# Side-chain substitutions in a nanobody against an AraC family regulator

The target is an AraC family transcriptional regulator from Gammaproteobacteria.

Target sequence: MPSSNDKLLQPILHTLEHQPTNEKSLKEWADELHTTERTLARHCQDKLGMSFTEWRQRRKFLYSLHLLRKGLSVKEIALTLGYHQASPFISLFKRHAACTPEQYRQRFYPRTEQPQ

Starting nanobody, numbered sequentially along its chain: EVQLAESGGGLVEPGGSLRLSCAASGRILDIIIMGWGRQAPGKQRELVATIDYYGGTSYVDSVKGRFTISRDNAKNTVYLQMNSLKPEDTAVYYCNAKATLGSGRVRESWGQGTQVTVSS

Predicted starting complex, target first:
């Protein structure tokens, strides 16, 4: 996950590290940090190498891997991440992992000798 | 793109313990999952443990309960604590990372390996 010691971004990064489903917008962050969306967007690009939107989507993807290991269904994961339907989550997942969530379990985890 | 440096291998008696470390560098922003594999003489390399960013873990049955994978996200480092070691655990242990290349492609990277030998 991209990270930075940037003083302006640090509260945002800390919050989202501990609350990966937090939905606070860039505008809401700018208001809270007494700055502008333009300033935060520039810091995201300069310090993280991506937009806030891209960073958040990657955060959601990485958290979905955790939920997948916990045994949540695709629908449950999508709802947890703030989607209303499974389709946008599956699209996010495929963009980052090049496979479906079910295929990910088969390809990226150690094989077990006794399937459950 | 991603460089993996393992350390912590060695010679240990049965029942002993070792802790392996793997530091990741380079394009670490692309990494989606890390883990450890091993290759015993005359056998294929097998993935034995994985860990995701938020700490979810998986293990092959042969090491479950004896090995523990953990990570330090601030240092981009992954550890394998190996307890109750058996001669069957003798192998070269490789750090593993899977990273997205964008456009839905994933690349696997392996480190150079560290030898673990369990013998009386």
């Amino acid at each position: 996950m991209p990270s930075s010691n940037d003083k302006l971004l640090q509260p945002i990064l800390h919050t989202l590290e501990h609350q990966p489903t937090n939905e606070k917008s860039l505008k809401e962050w700018a208001d809270e940090l007494h700055t502008t969306e333009r300033t935060l967007a520039r810091h995201c690009q300069d310090k993280l190498g991506m937009s806030f939107t891209e960073w958040r989507q990657r955060r959601k993807f990485l958290y979905s891997l955790h939920l997948l290991r916990k045994g949540l269904s695709v629908k449950e994961i999508a709802l947890t991440l703030g989607y209303h339907q499974a389709s946008p989550f599956i699209s996010l997942f495929k963009r980052h992992a090049a496979c479906t969530p079910e295929q990910y379990r088969q390809r990226f985890y150690p094989r077990t000798e006794q399937p459950q | 793109e991603v460089q993996l440096a393992e350390s912590g291998g060695g010679l240990v008696e049965p029942g002993g313990s070792l802790r392996l470390s793997c530091a990741a560098s380079g394009r670490i922003l692309d990494i989606i999952i890390m883990g450890w594999g091993r290759q015993a003489p005359g056998k294929q390399r097998e993935l034995v443990a994985t860990i995701d960013y938020y700490g979810g873990t998986s293990y092959v049955d042969s090491v479950k309960g004896r090995f523990t994978i953990s990570r330090d996200n601030a240092k981009n480092t992954v550890y394998l604590q190996m307890n109750s070691l058996k001669p069957e655990d003798t192998a070269v242990y490789y750090c593993n990372a899977k990273a997205t290349l964008g456009s839905g492609r994933v690349r696997e990277s392996w480190g150079q390996g560290t030898q673990v030998t369990v013998s009386s």

All structures and binding changes described here are computational predictions, not measurements.

## 1. p.Tyr54Arg and p.Gly56Arg

The first candidate puts two arginines into the binder's CDR2. Tyr54 rests against target Pro20, Leu62, Tyr63 and His66, while the Gly56 backbone hydrogen-bonds to target Arg69.

Predicted affinity decreases sharply, so the starting design remains the reference for comparison. The candidate cannot be placed reliably on the target. Losing an aromatic ring and adding positive charge near target Arg69 could both contribute.

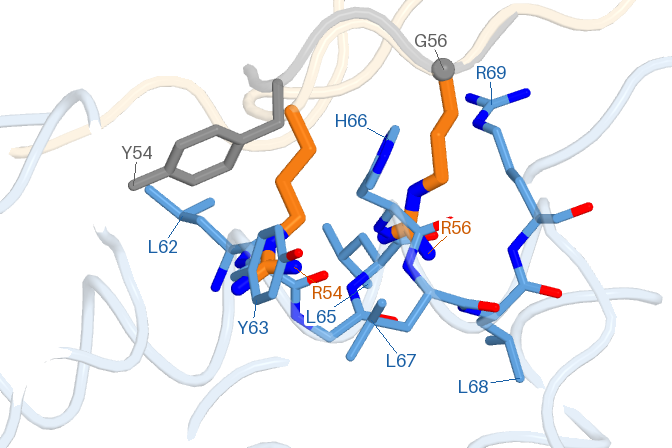
Binder p.Tyr54Arg and p.Gly56Arg overlaid on the reference pose, with old side chains gray, new ones orange, and target residues, including Leu62, His66 and Arg69, blue. In every panel, a dashed line is a polar contact in that particular model; a bond that most other predictions lack is treated as absent in the text.

## 2. p.Ser58Asp and p.Val106Thr

In CDR2, Ser58 hydrogen-bonds to target Arg69 and touches Pro110. In CDR3, Val106 lies against target Ala97 and Phe108.

The pair ranks worse and is dropped. No dependable binding mode emerges. A charge at 58 or a hydroxyl at 106 may be costly to bury, but their effects cannot be separated.

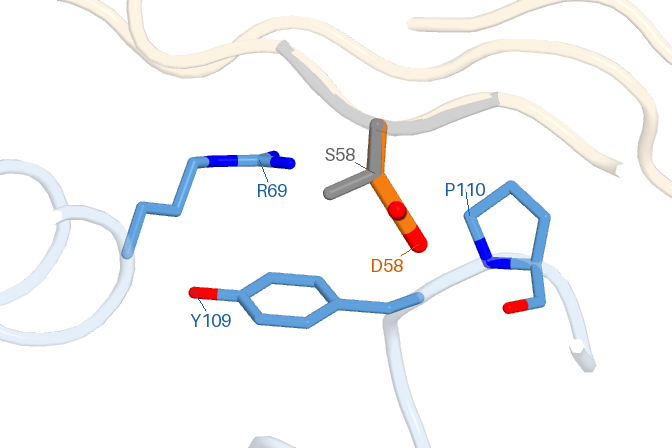
Binder p.Ser58Asp overlaid on the reference pose beside target Arg69, Tyr109 and Pro110.

## 3. p.Asp52Asn

This substitution neutralizes CDR2 Asp52, which forms a salt bridge with target Arg69.

It is predicted to be severely damaging, and aspartate stays. The candidate's placement is uncertain. Since asparagine nearly matches aspartate in size, the loss probably reflects the carboxylate's charge or its ability to accept hydrogen bonds.

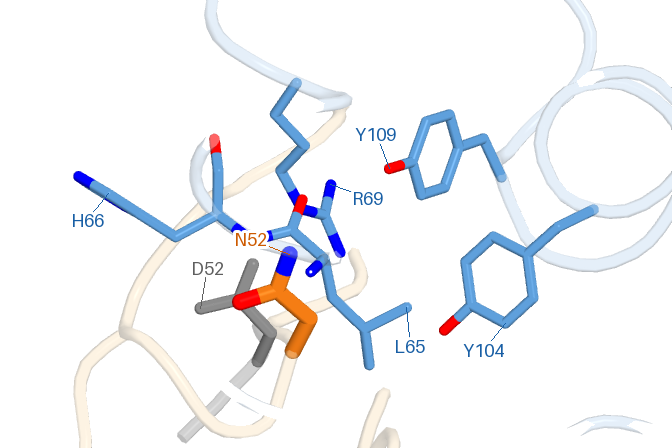
Binder p.Asp52Asn overlaid on the reference pose near target Arg69, Tyr104 and Tyr109.

## 4. p.Val106Ala

Here CDR3 Val106, which contacts target Ala97 and Phe108, is trimmed to alanine.

Predicted affinity increases greatly, and this candidate becomes the reference. Ala106 only grazes target Arg95 and His96, but the binder shifts. Its Ile33 and Thr50 now meet target Phe108, and Thr50 hydrogen-bonds to target Arg107 while leaving Pro110. Binder Asp52 loses its salt bridge, and binder Tyr53 its bond to target Glu17. The smaller side chain may let the whole interface settle more favorably.

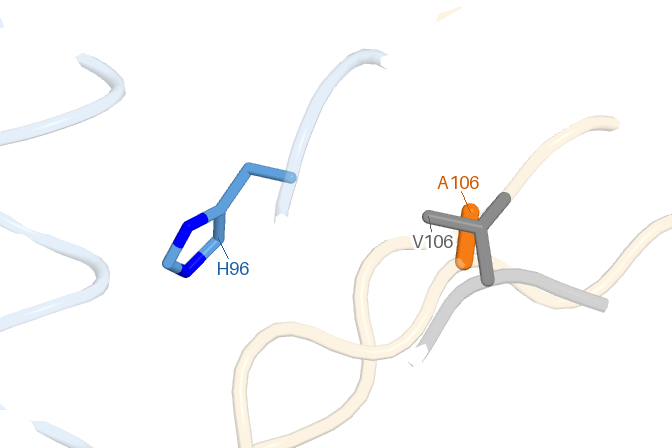
Binder p.Val106Ala near target His96, with the previous binder overlaid on the new pose.

## 5. p.Ser58Lys

Lysine replaces CDR2 Ser58, which now sits against target Arg107 and Phe108.

The candidate underperforms in silico and is set aside. Lys58 makes only glancing contact with target Arg107, suggesting that a long, positive side chain fits poorly beside another positive charge.

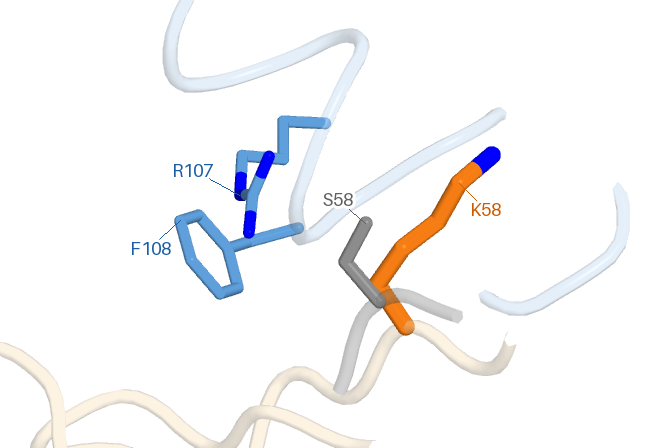
Binder p.Ser58Lys with target Arg107 and Phe108.

## 6. p.Asp52Ser

CDR2 Asp52 is shortened to serine. In the reference it hydrogen-bonds to target Tyr104 and Tyr109, nestling against both and against Phe108.

The substitution is predicted to destabilize the complex greatly and is not kept. The binder adopts a different pose, with Ser52 against target Leu79 and Thr80. Together with the asparagine result, this suggests that the carboxylate helps orient the binder even without a salt bridge.

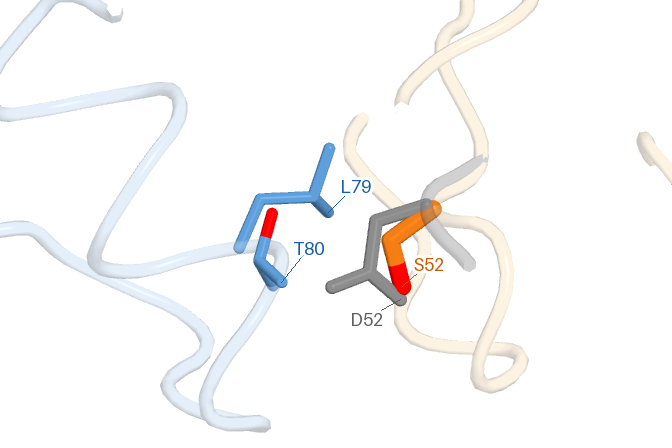
Binder p.Asp52Ser near target Leu79 and Thr80, with the reference overlaid on the new pose.

## 7. p.Asp30Gly

This candidate removes the side chain of CDR1 Asp30, the salt-bridge partner of target Arg58.

Predicted affinity is essentially unchanged, and the reference stands. Gly30 has no persistent target contact. Binder Tyr54 gains contact with target Leu62, while binder Thr100 loses a backbone hydrogen bond to target Arg58. The salt bridge apparently adds little, as is common where water competes for charged groups.

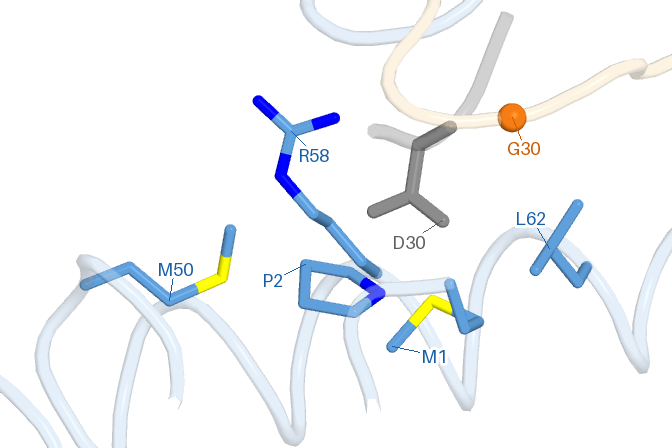
Binder p.Asp30Gly with target Met1, Arg58 and Leu62.

## 8. p.Gly102Tyr and p.Gly104Arg

Two CDR3 glycines receive large side chains. Gly102 lightly brushes target Glu54 and Arg58, and Gly104 skims target Arg95 and His96.

The pair is predicted to be tolerated, without benefit, and is not adopted. Tyr102 just reaches target Leu48 and Gly49, and Arg104 finds no lasting partner. Binder Asp30 gains contacts with target Arg59 and Leu62, while binder Thr100 loses those with target Arg58 and His96. Both substituted positions seem peripheral.

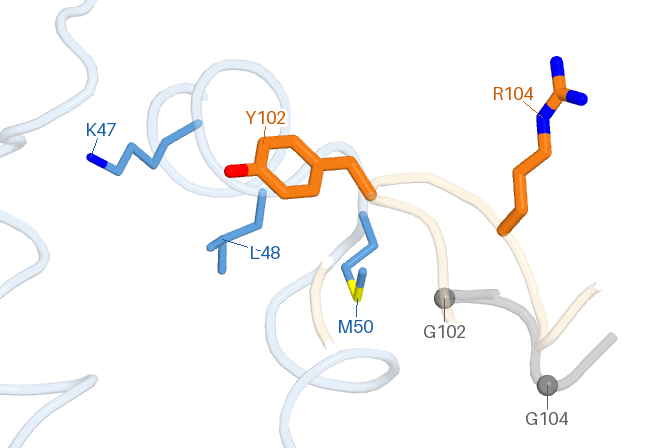
Binder p.Gly102Tyr and p.Gly104Arg with target Lys47, Leu48 and Met50, the reference overlaid on the new pose.

## 9. p.Ser58Arg and p.Gly104Asn

Arginine replaces CDR2 Ser58, which adjoins target Arg107 and Phe108. Asparagine replaces CDR3 Gly104, in faint contact with target Arg95 and His96.

This candidate ranks far worse and is discarded. Its position on the target is unresolved. The lysine result makes positive charge at 58 a plausible cause, although Asn104 may contribute.

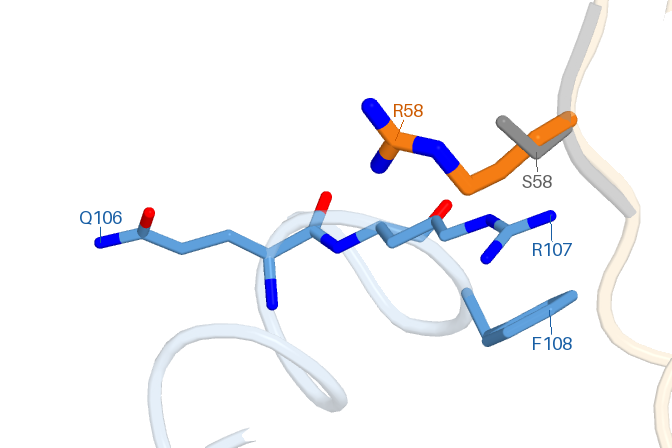
Binder p.Ser58Arg overlaid on the reference pose beside target Gln106, Arg107 and Phe108.

## 10. p.Leu29Val

CDR1 Leu29, which leans on target Pro2, becomes the shorter valine.

The candidate ranks level with the reference, which is retained. Val29 touches target Pro2, Met50 and Arg58. One hydrophobic side chain seems to stand in for another, and having more neighbors brings no predicted advantage.

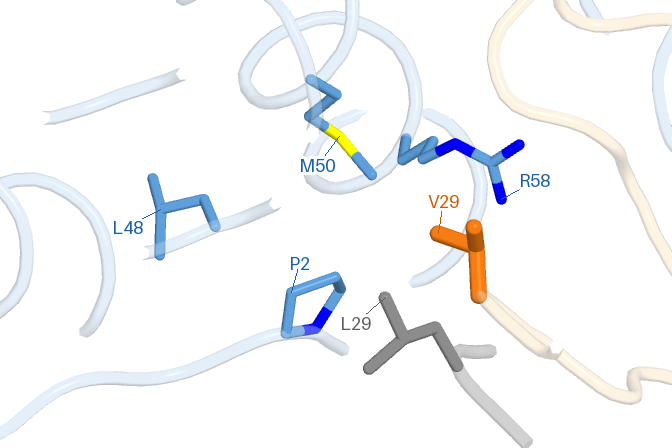
Binder p.Leu29Val with target Pro2, Met50 and Arg58.

## 11. p.Leu29Tyr

The same CDR1 leucine, next to target Pro2, now becomes an aromatic residue.

Predicted affinity holds steady, so leucine stays. Tyr29 lies against target Pro2 and Met50. With both smaller and larger residues accepted, this site is probably an open surface with room to spare.

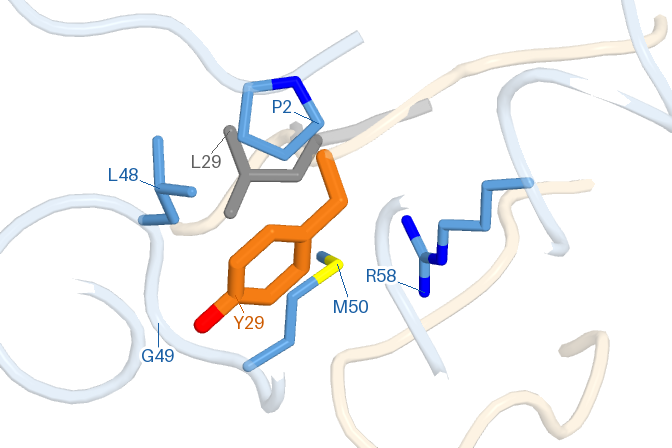
Binder p.Leu29Tyr with target Pro2, Met50 and Arg58.

## 12. p.Asp30Leu and p.Lys98Leu

Leucines replace two charged residues: CDR1 Asp30, paired with target Arg58, and CDR3 Lys98, which has no consistent target contact in the reference.

The combination is predicted to be highly advantageous and becomes the reference. Leu30 meets target Met1 and Leu62, and Leu98 meets target Tyr104 and Phe108. The pose shifts, bringing binder Ile32 against target Leu65 and Tyr104, and framework Leu47 against target Phe108. Binder Thr50 and Asp52 lose their hydrogen bonds to target Arg107 and Tyr104, respectively.

Burying nonpolar surface in place of charges probably outweighs those losses, though neither leucine can be credited alone.

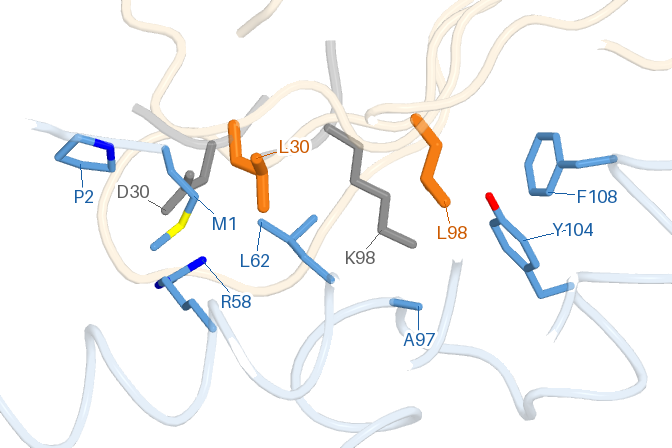
Binder p.Asp30Leu and p.Lys98Leu with target Met1, Leu62, Tyr104 and Phe108.

## 13. p.Thr50Val and p.Tyr53Met

Both substitutions remove hydroxyl groups from CDR2. Thr50 touches target Phe108 and hydrogen-bonds to its backbone, while Tyr53 hydrogen-bonds to target Arg59 and contacts Leu62.

Predicted affinity decreases steeply, leaving the reference in place. Val50 and Met53 keep the nonpolar contacts but lose the hydrogen bonds. Binder Ile32 and Ile33 also part from target Tyr104, although binder Asp52 gains a bond to target Tyr109. One or both hydroxyls may matter, as may the disturbed packing.

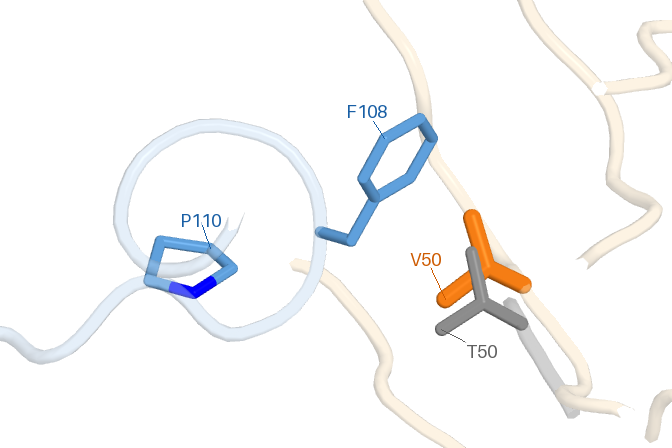
Binder p.Thr50Val with target Phe108 and Pro110.

## 14. p.Ala106Phe

A phenyl ring is added to CDR3 Ala106, which touches target Ala97 and shares a backbone-to-backbone hydrogen bond with target His96.

The candidate ranks worse, so alanine is kept. Phe106 preserves that bond and contacts target Arg58, Phe61 and His96. However, binder Ile32 and Ile33 lose target Tyr104, and binder Gly56 loses target Arg69. As the comparison with valine also suggests, bulk here may compromise the fit elsewhere.

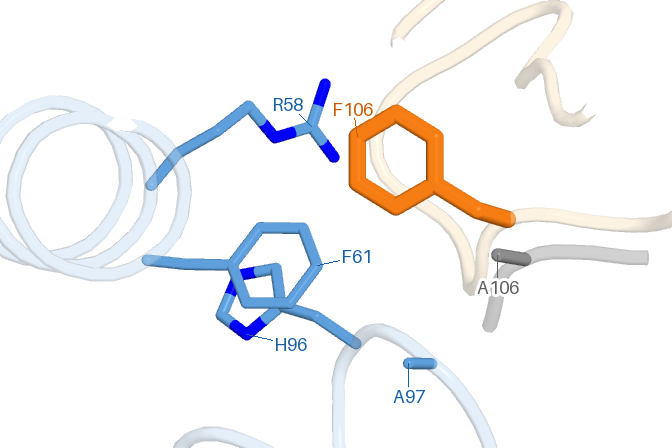
Binder p.Ala106Phe with target Arg58, Phe61, His96 and Ala97.

## 15. p.Ser58Leu

Leucine replaces CDR2 Ser58, which in this reference hydrogen-bonds to target Arg69 and rests on Tyr109 and Pro110.

The substitution is predicted to be tolerated but offers no gain, and serine stays. Leu58 contacts the same target residues without the hydrogen bond, and some contacts elsewhere lapse. Nonpolar contact may compensate. This position seems to accept a neutral residue more readily than a charge, though the charged variants come from earlier references.

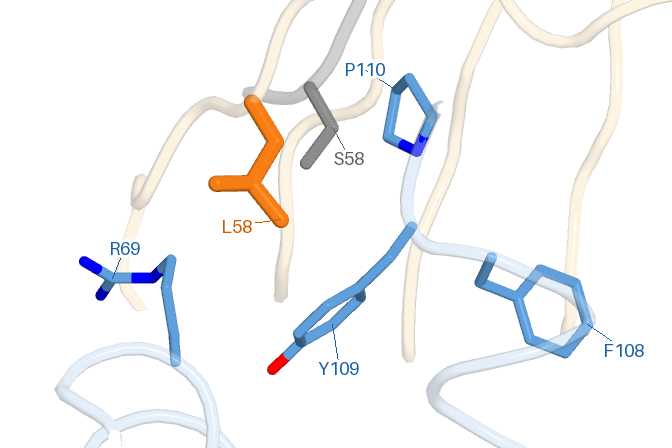
Binder p.Ser58Leu with target Arg69, Tyr109 and Pro110.

## 16. p.Ile32Met

Flexible methionine replaces branched Ile32 in CDR1, which sits among target Phe61, Leu65 and Tyr104.

This is predicted to destabilize the complex and is not carried forward. Met32 keeps target Phe61 and Leu65 but trades Tyr104 for Ala97. Binder Gly56, Thr57 and Ser58 lose their hydrogen bonds to target Arg69, suggesting that isoleucine's shape helps align CDR2.

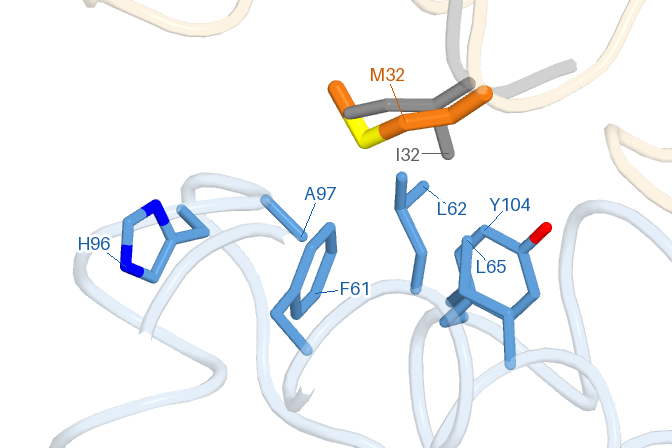
Binder p.Ile32Met with target Phe61, Leu65, Ala97 and Tyr104.

## 17. p.Ile32Asn

This candidate substitutes a polar amide for binder Ile32, amid target Phe61, Leu65 and Tyr104.

It underperforms in silico by a wide margin, and isoleucine remains. Asn32 still touches target Phe61 and Leu65 but not Tyr104, and CDR2 loses contacts with target Tyr63, Arg69 and Phe108. Burying an amide among nonpolar groups likely explains why it fares worse than methionine.

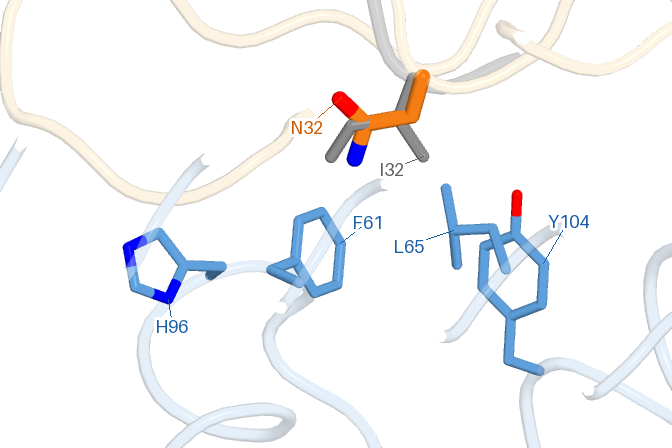
Binder p.Ile32Asn with target Phe61, Leu65, His96 and Tyr104.

## The resulting design and what the predictions favor

The best design carries p.Asp30Leu, p.Lys98Leu and p.Val106Ala. It ranks far better than the start, and its interface is predicted with confidence.

Final sequence: EVQLAESGGGLVEPGGSLRLSCAASGRILLIIIMGWGRQAPGKQRELVATIDYYGGTSYVDSVKGRFTISRDNAKNTVYLQMNSLKPEDTAVYYCNALATLGSGRARESWGQGTQVTVSS

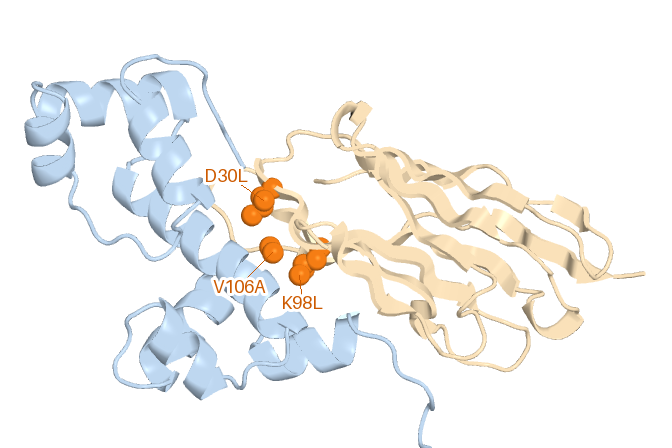
The whole final complex, with the target pale blue, the binder pale orange, and side chains that differ from the start as orange spheres.

The predictions favor a binder that covers the target's nonpolar helical surface. Binder Ile32 fits against target Phe61, Leu65 and Tyr104, where both shape and hydrophobicity appear to count. Binder Ile33, Leu47 and Leu98 gather around target Phe108, and binder Leu30 covers target Met1 and Leu62. The leucines at 30 and 98 are supported as a pair.

In CDR2, the predictions favor keeping the polar network. Binder Asp52, Ser58 and the backbones of Gly56 and Thr57 engage target Arg69, and the aspartate is much harder to replace than the serine. Binder Thr50, Tyr53 and Tyr54 combine packing with hydrogen bonds and appear worth keeping, though the evidence comes from paired substitutions. In CDR3, a small alanine is preferred at 106, while binder positions 29, 102 and 104 accept some variation without gain.

The modelled results argue against removing the binder's carboxylate at 52, placing a charge at 58, adding bulk at 106, or putting a polar or more flexible side chain at 32.